The target was a tetratricopeptide repeat protein from Acidobacteriota.

Target sequence: MATSRIDAFKQMLSGDPDNANVRFGLANEYLKAEQYQEAVEELERYLQLADDEGAAYGMLARALEQLGQRSRAREAYEQGITAAEAHNHPTMAGEYRMTLETEYED

Starting nanobody (VHH), numbered sequentially: DVQLVESGGGLVQPGGSLRLSCAASGRTFSTYIMGWFRQAPGKEREFIGAISGSGDKTYYAVSEKGRFTISRDNSKNTLYLQMNSLRPEDTAVYYCAAFVFVRDPYYREWTLYWGQGTLVTVSS

Backbone model:
Amino acid sequence: MATSRIDAFKQMLSGDPDNANVRFGLANEYLKAEQYQEAVEELERYLQLADDEGAAYGMLARALEQLGQRSRAREAYEQGITAAEAHNHPTMAGEYRMTLETEYED
Amino acid sequence: DVQLVESGGGLVQPGGSLRLSCAASGRTFSTYIMGWFRQAPGKEREFIGAISGSGDKTYYAVSEKGRFTISRDNSKNTLYLQMNSLRPEDTAVYYCAAFVFVRDPYYREWTLYWGQGTLVTVSS
């Protein structure tokens, strides 16, 4: 089922490459399949296409952590704070700050 | 909750044609991307194609070039698959799917709903 869902989203994107919602769907399927490199690539493309309110940055950061890319993950959390605050999501921003303070500060 | 019921499957000779239908429940049918998948014996379920909510865009798997046509009738909440030039390799259970997207700032996900399938047998 996951392989066929991934294929469906990929085919939709081949005909509609700037569809942010479908691209987000593909990214989420990659995360469920633990294909973190592919998920990062799709999340970065999604974030170029959409004004995300913060949640996709957290997804990106956590995928980057799975890949061992802590410097990029830190940047994603920081971007997530900016986006969450810009869209009035203080709980989300607080969660990202707590992560940075506890896992990324010495 | 989306309920999907496929119909129109059956036995057909090679070279023949068949039209499958998928009846969908719910009052927001026109907001769903609708798709067709199939699963041949011993194989994984594979994507055939999809159609946008309005019907303005269709998407086909490369392997299905020109033989299959997807359409929808939003006044009847019905999705169609026209299959022409059928081959024994097209023998499979055919599934209708609804791609339903729910957007909010904390939770966004495509939810896929599946029909029970309809069997198409192409005799050689």

All structures and effects on binding reported here were computed rather than measured.

The first variant, F101M+R108K, altered the binder's CDR3 loop, where Phe101 lay against target Asn21, and Arg108 contacted target Phe24 and hydrogen-bonded to target Tyr46. Set against its parent, the starting design, it showed inferior predicted binding. It could not be placed reliably on the target, leaving the cause unresolved, and was discarded.

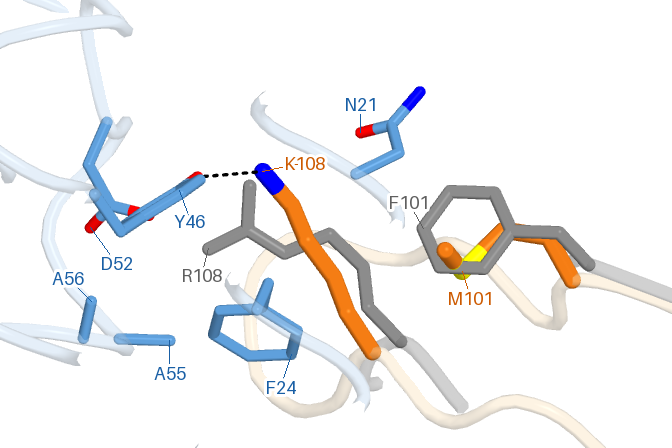
F101M+R108K near target Asn21, Phe24 and Tyr46, with old side chains in gray, new ones in orange and target residues in blue. Only one of the repeated predictions is pictured each time, with dashes for its possible hydrogen bonds; the description keeps to bonds found in a majority of the models.

R103K+Y107N replaced two CDR3 residues that had no persistent contact with the target. When these substitutions were introduced, predicted binding improved, and the variant became the parent. Neither new residue engaged the target steadily. Binder Tyr59 gained contact with target Gln11, while framework contacts with target Met1 and Ala8 were lost, so any benefit was probably indirect.

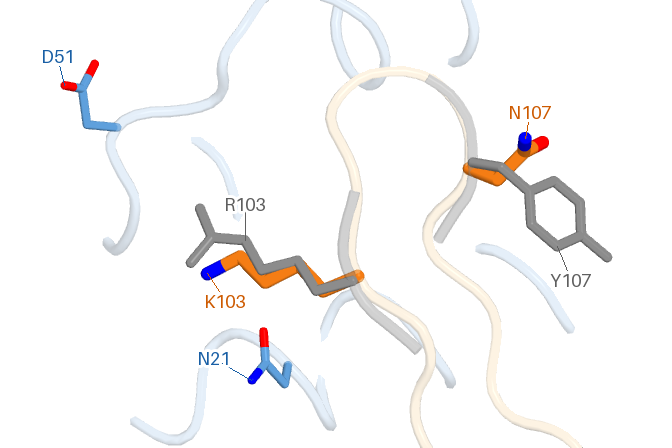
R103K+Y107N, shown with target Asn21 and Asp51.

Y59I+R108M removed the CDR2 tyrosine that covered target Gln11, Met12 and Gly15, together with binder Arg108, which in this parent reached target Asp52 by a salt bridge as well as Phe24 and Tyr46. The interface was predicted to bind far worse. No dependable binding mode emerged, and loss of either the broad ring or the arginine's polar bonds could have been responsible.

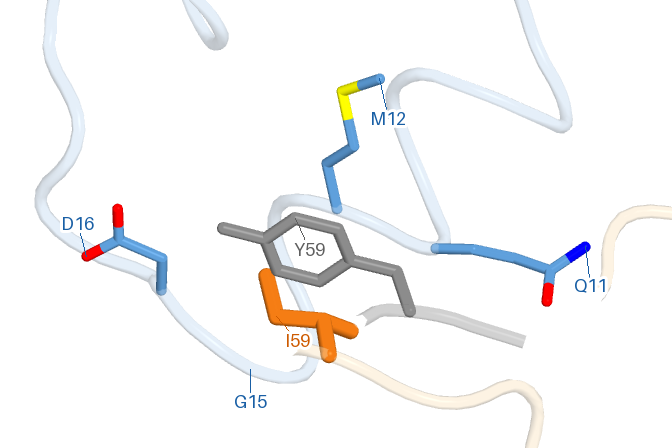
Y59I beside target Gln11, Met12, Gly15 and Asp16.

Y59R+F99Y changed the same tyrosine and binder Phe99, which rested on the helical target residues Ala8, Phe9 and Met12. Carrying both, the binder was expected to attach far less firmly. Its placement was uncertain, but an added charge and hydroxyl may have suited this largely nonpolar surface poorly.

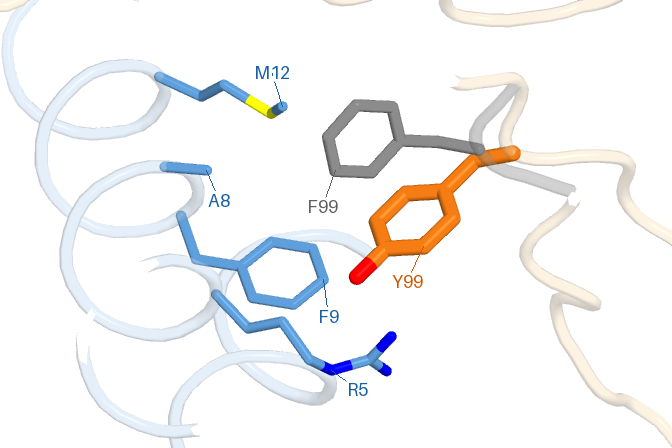
F99Y superimposed on the parent's pose, with target Arg5, Ala8, Phe9 and Met12.

Y59F+F101G stripped the hydroxyl from binder Tyr59 and the whole side chain from binder Phe101, next to target Asn21. Compared with the parent, its computed binding was far inferior. No reliable complex was obtained. Glycine, which removes packing surface and loosens the backbone, was the more drastic change, although its effect was not isolated.

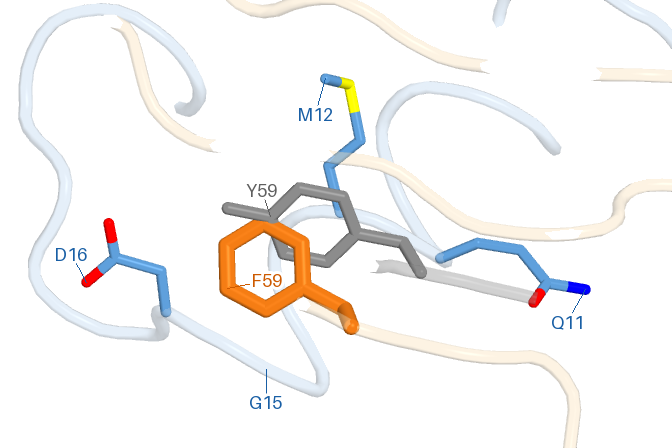
Y59F with target Gln11, Met12, Gly15 and Asp16.

F101I+P105S again replaced binder Phe101, now with the CDR3 proline that touched His89 in a target loop. With this pair, the prediction was a large impairment. The bound geometry was unresolved, but a β-branched residue and the loss of proline's rigidity could each have disturbed CDR3.

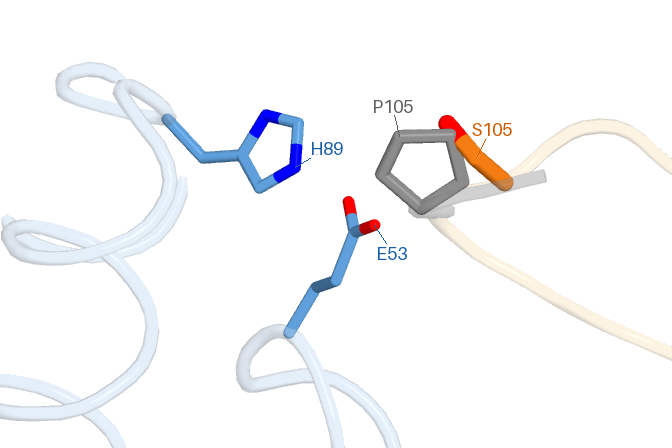
P105S near target Glu53 and His89.

A50Y+Y106L changed CDR2 Ala50, which only grazed target Met12, and CDR3 Tyr106, which leaned on target Met92. For this variant, the modelled interface bound far worse. No trustworthy contacts could be assigned, though tyrosine may have been too bulky for the space alanine had occupied.

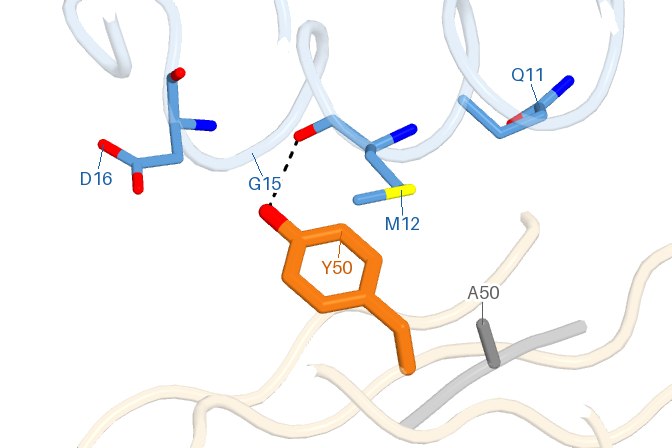
A50Y with target Gln11, Met12, Gly15 and Asp16.

K103R+N107K revisited two binder positions that lacked stable target contacts. With these substitutions, the binder was predicted to attach less firmly, and the parent kept Lys103 and Asn107. The restored arginine merely brushed target Asn21, and the new lysine found no steady partner. Binder Tyr59 lost target Gln11, again suggesting an indirect effect.

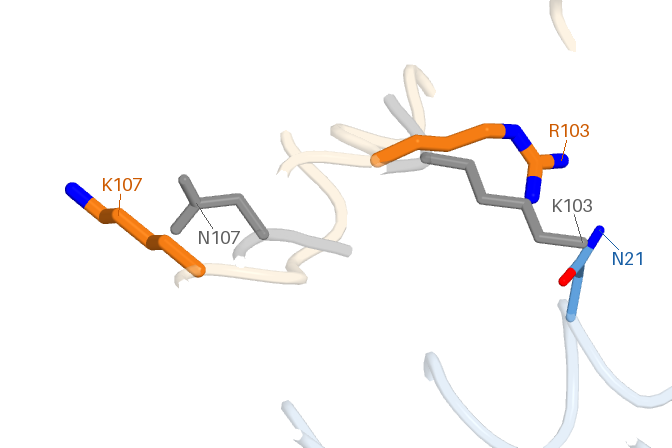
K103R+N107K, shown with target Asn21.

F101N+Y106L removed the binder rings that met target Asn21 and Met92, respectively. Against the parent, predicted binding was far inferior. The model settled on no clear arrangement, but the result was consistent with a need for packing by at least one of these rings in this parent.

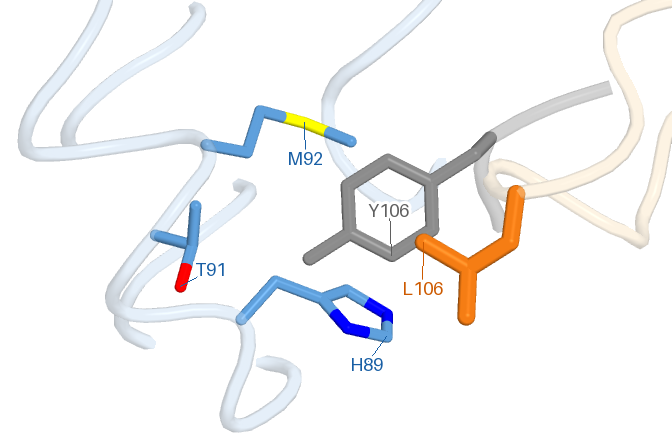
Y106L beside target His89, Thr91 and Met92.

R108L+W110F replaced binder Arg108, with its polar bonds to target Tyr46 and Asp52, and binder Trp110, which contacted target Phe9, Asn21 and Val22 and hydrogen-bonded to target Arg5 and the Asn21 backbone. Introducing the pair improved predicted binding, and both were carried forward. Leu108 nestled against target Phe24, Ala55 and Ala56, and Phe110 against target Phe9, Phe24 and Gly25. Nonpolar fit apparently outweighed the lost polar bonds. The earlier setback with methionine at 108, also nonpolar, may have reflected its shape or the accompanying Y59I.

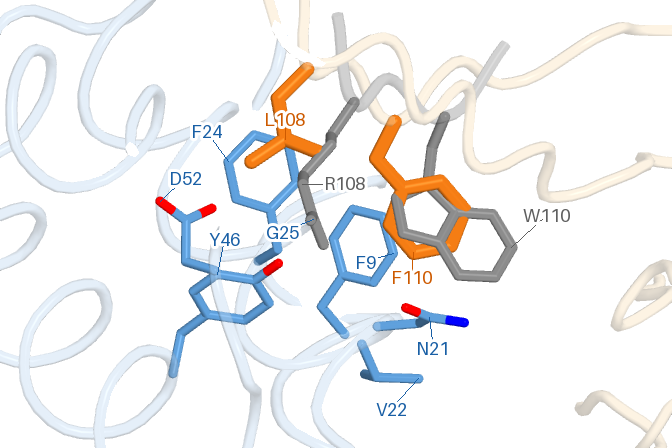
R108L+W110F among target Phe9, Asn21, Phe24, Gly25, Tyr46 and Asp52.

P105Y+E109I changed binder Pro105, against target His89, and binder Glu109, in marginal contact with target Phe24. The resulting interface was computed to bind better, making this the new parent. Tyr105 kept the His89 contact, perhaps offering it a broader face, while Ile109 remained peripheral. Binder Ile33, Tyr59 and Phe99 also regained contacts with the target's first helix, although others were lost, so the source of the gain was uncertain.

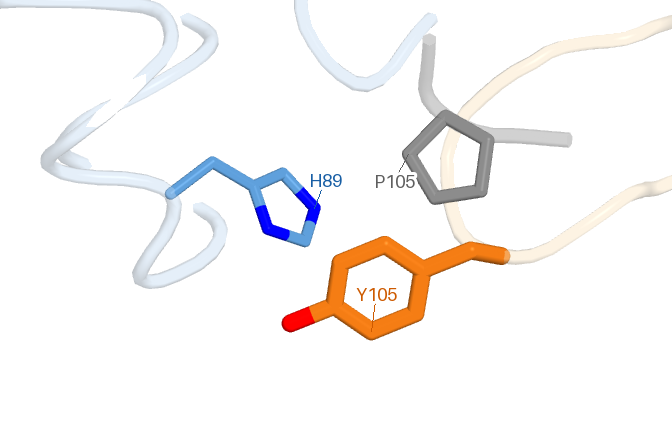
P105Y beside target His89, with the previous binder superimposed on the new pose.

D104G+Y106D replaced binder Asp104, which had no steady partner, and binder Tyr106, which now lay on target His89 and Met92. Carrying both, the binder was expected to attach more firmly, and it became the parent. Asp106 kept both contacts, so a ring was apparently dispensable there. Gly104 made no lasting contact but may have let the loop relax. Elsewhere, binder Phe47 reached target Asp7, and binder Tyr59 exchanged a hydrogen bond to target Asp16 for packing against Gln11.

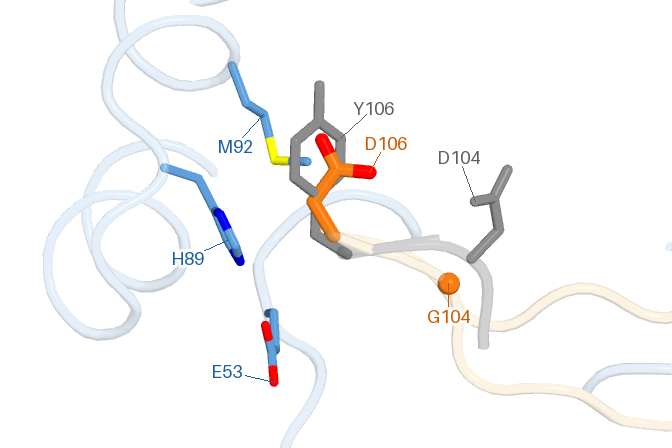
D104G+Y106D near target Glu53, His89 and Met92.

D106S+L108E altered that new aspartate and binder Leu108, which sat against target Phe24 and Tyr46. Relative to the parent, predicted binding was far inferior. Neither Ser106 nor Glu108 held a stable target contact. Serine was possibly too short, and a carboxylate was probably ill suited to an aromatic patch near the target's acidic Asp52.

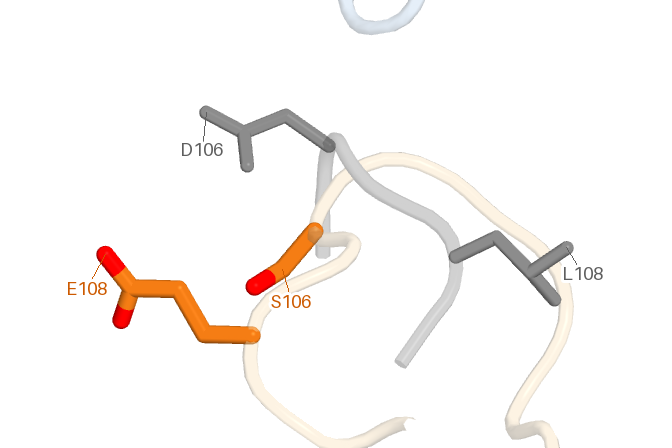
D106S+L108E, with the parent superimposed on the new pose and no target residue near enough to be drawn.

F101L+D106Y changed binder Phe101, by now spanning target Phe9, Asn21 and Gly25, and binder Asp106, on target His89 and Met92. When both were introduced, computed binding was greatly impaired. Leu101 reached only Asn21, whereas Tyr106 kept both partners. The reduced coverage at 101 was a plausible cause, although binder Tyr105 also lost target His89, and binder Leu108 lost target Tyr46.

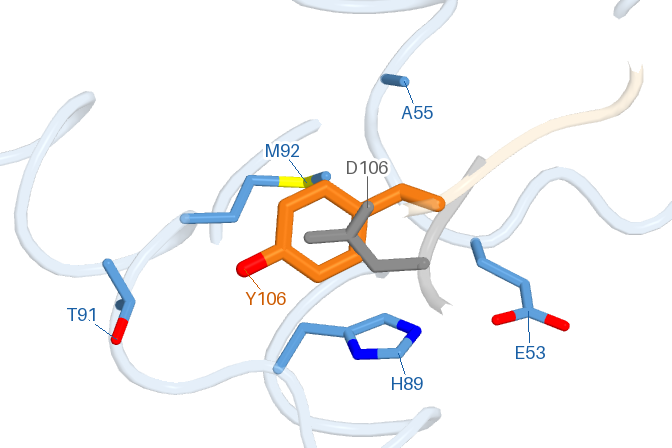
D106Y with target Glu53, Ala55, His89, Thr91 and Met92.

F99A+Y105P truncated binder Phe99, on target Ala8, Phe9 and Met12, and replaced binder Tyr105, on target His89. This interface was predicted to bind far worse. Ala99 retained only Phe9, and Pro105 had no steady contact. The binder shifted, bringing its Phe37, Phe47 and Ala97 onto target Met12, perhaps to fill the space left by the ring at 99.

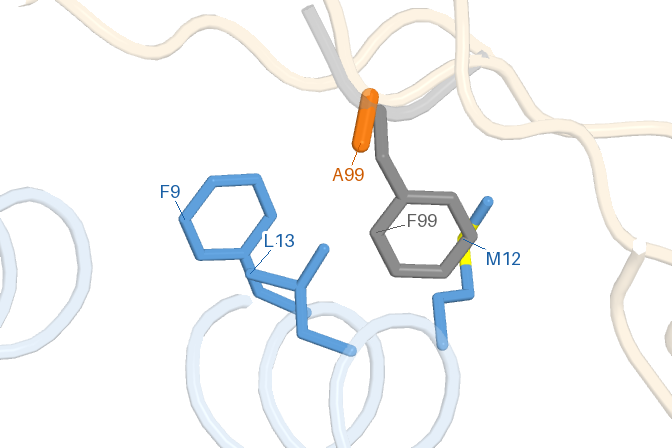
F99A near target Phe9, Met12 and Leu13, with the parent superimposed on the new pose.

K57R+L112D changed CDR2 Lys57, salt-bridged to target Asp16, and CDR3 Leu112, which lay along target Arg5. With this pair, the binder was expected to attach less firmly, and the parent was retained. Arg57 kept the salt bridge and hydrogen-bonded to the backbone of target Gly15, while Asp112 formed a salt bridge with Arg5. These bonds may not have repaid the cost of desolvating aspartate and losing contacts with target Ser4, Asp7 and Gln11 elsewhere.

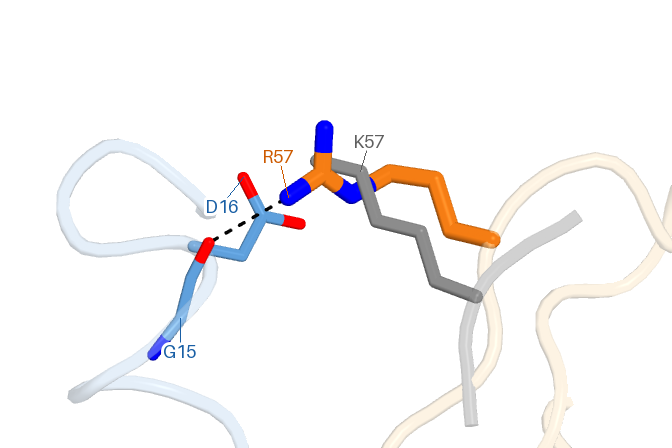
K57R beside target Gly15 and Asp16.

The best design overall carried R103K+D104G+P105Y+Y106D+Y107N+R108L+E109I+W110F, all in CDR3, and was predicted to bind far better than the starting nanobody.

Final sequence: DVQLVESGGGLVQPGGSLRLSCAASGRTFSTYIMGWFRQAPGKEREFIGAISGSGDKTYYAVSEKGRFTISRDNSKNTLYLQMNSLRPEDTAVYYCAAFVFVKGYDNLIFTLYWGQGTLVTVSS

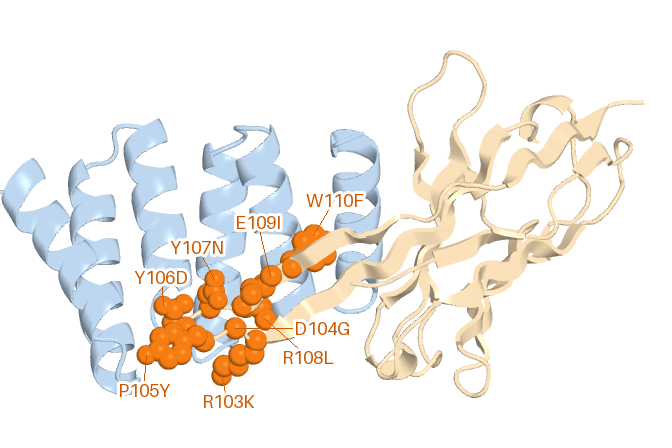
The final complex, with the target in pale blue, the binder in pale orange and side chains that differ from the start as orange spheres.

Because substitutions came in pairs, preferences at single positions remained inferences. The predictions favored a nonpolar CDR3 core laid across the target's helices: binder Phe99 on target Ala8, Phe9 and Met12, binder Phe101 and Phe110 around target Phe9 and Gly25, and binder Leu108 on target Phe24 and Tyr46. Binder Phe37, Phe47 and Tyr59 extended this aromatic surface along the first helix, with binder Leu112 against target Arg5. At the edges, the favored design paired binder Lys57 and Lys103 with target Asp16 and Glu53, and used Tyr105 and Asp106, preceded by glycine, to reach target His89 and Met92.

The predictions disfavored every variant that replaced binder Tyr59, Phe99 or Phe101, as well as those with a bulky residue at binder position 50 or an acid at 108 or 112. Overall, they favored preserving well-fitted aromatic and aliphatic packing over adding polar bonds.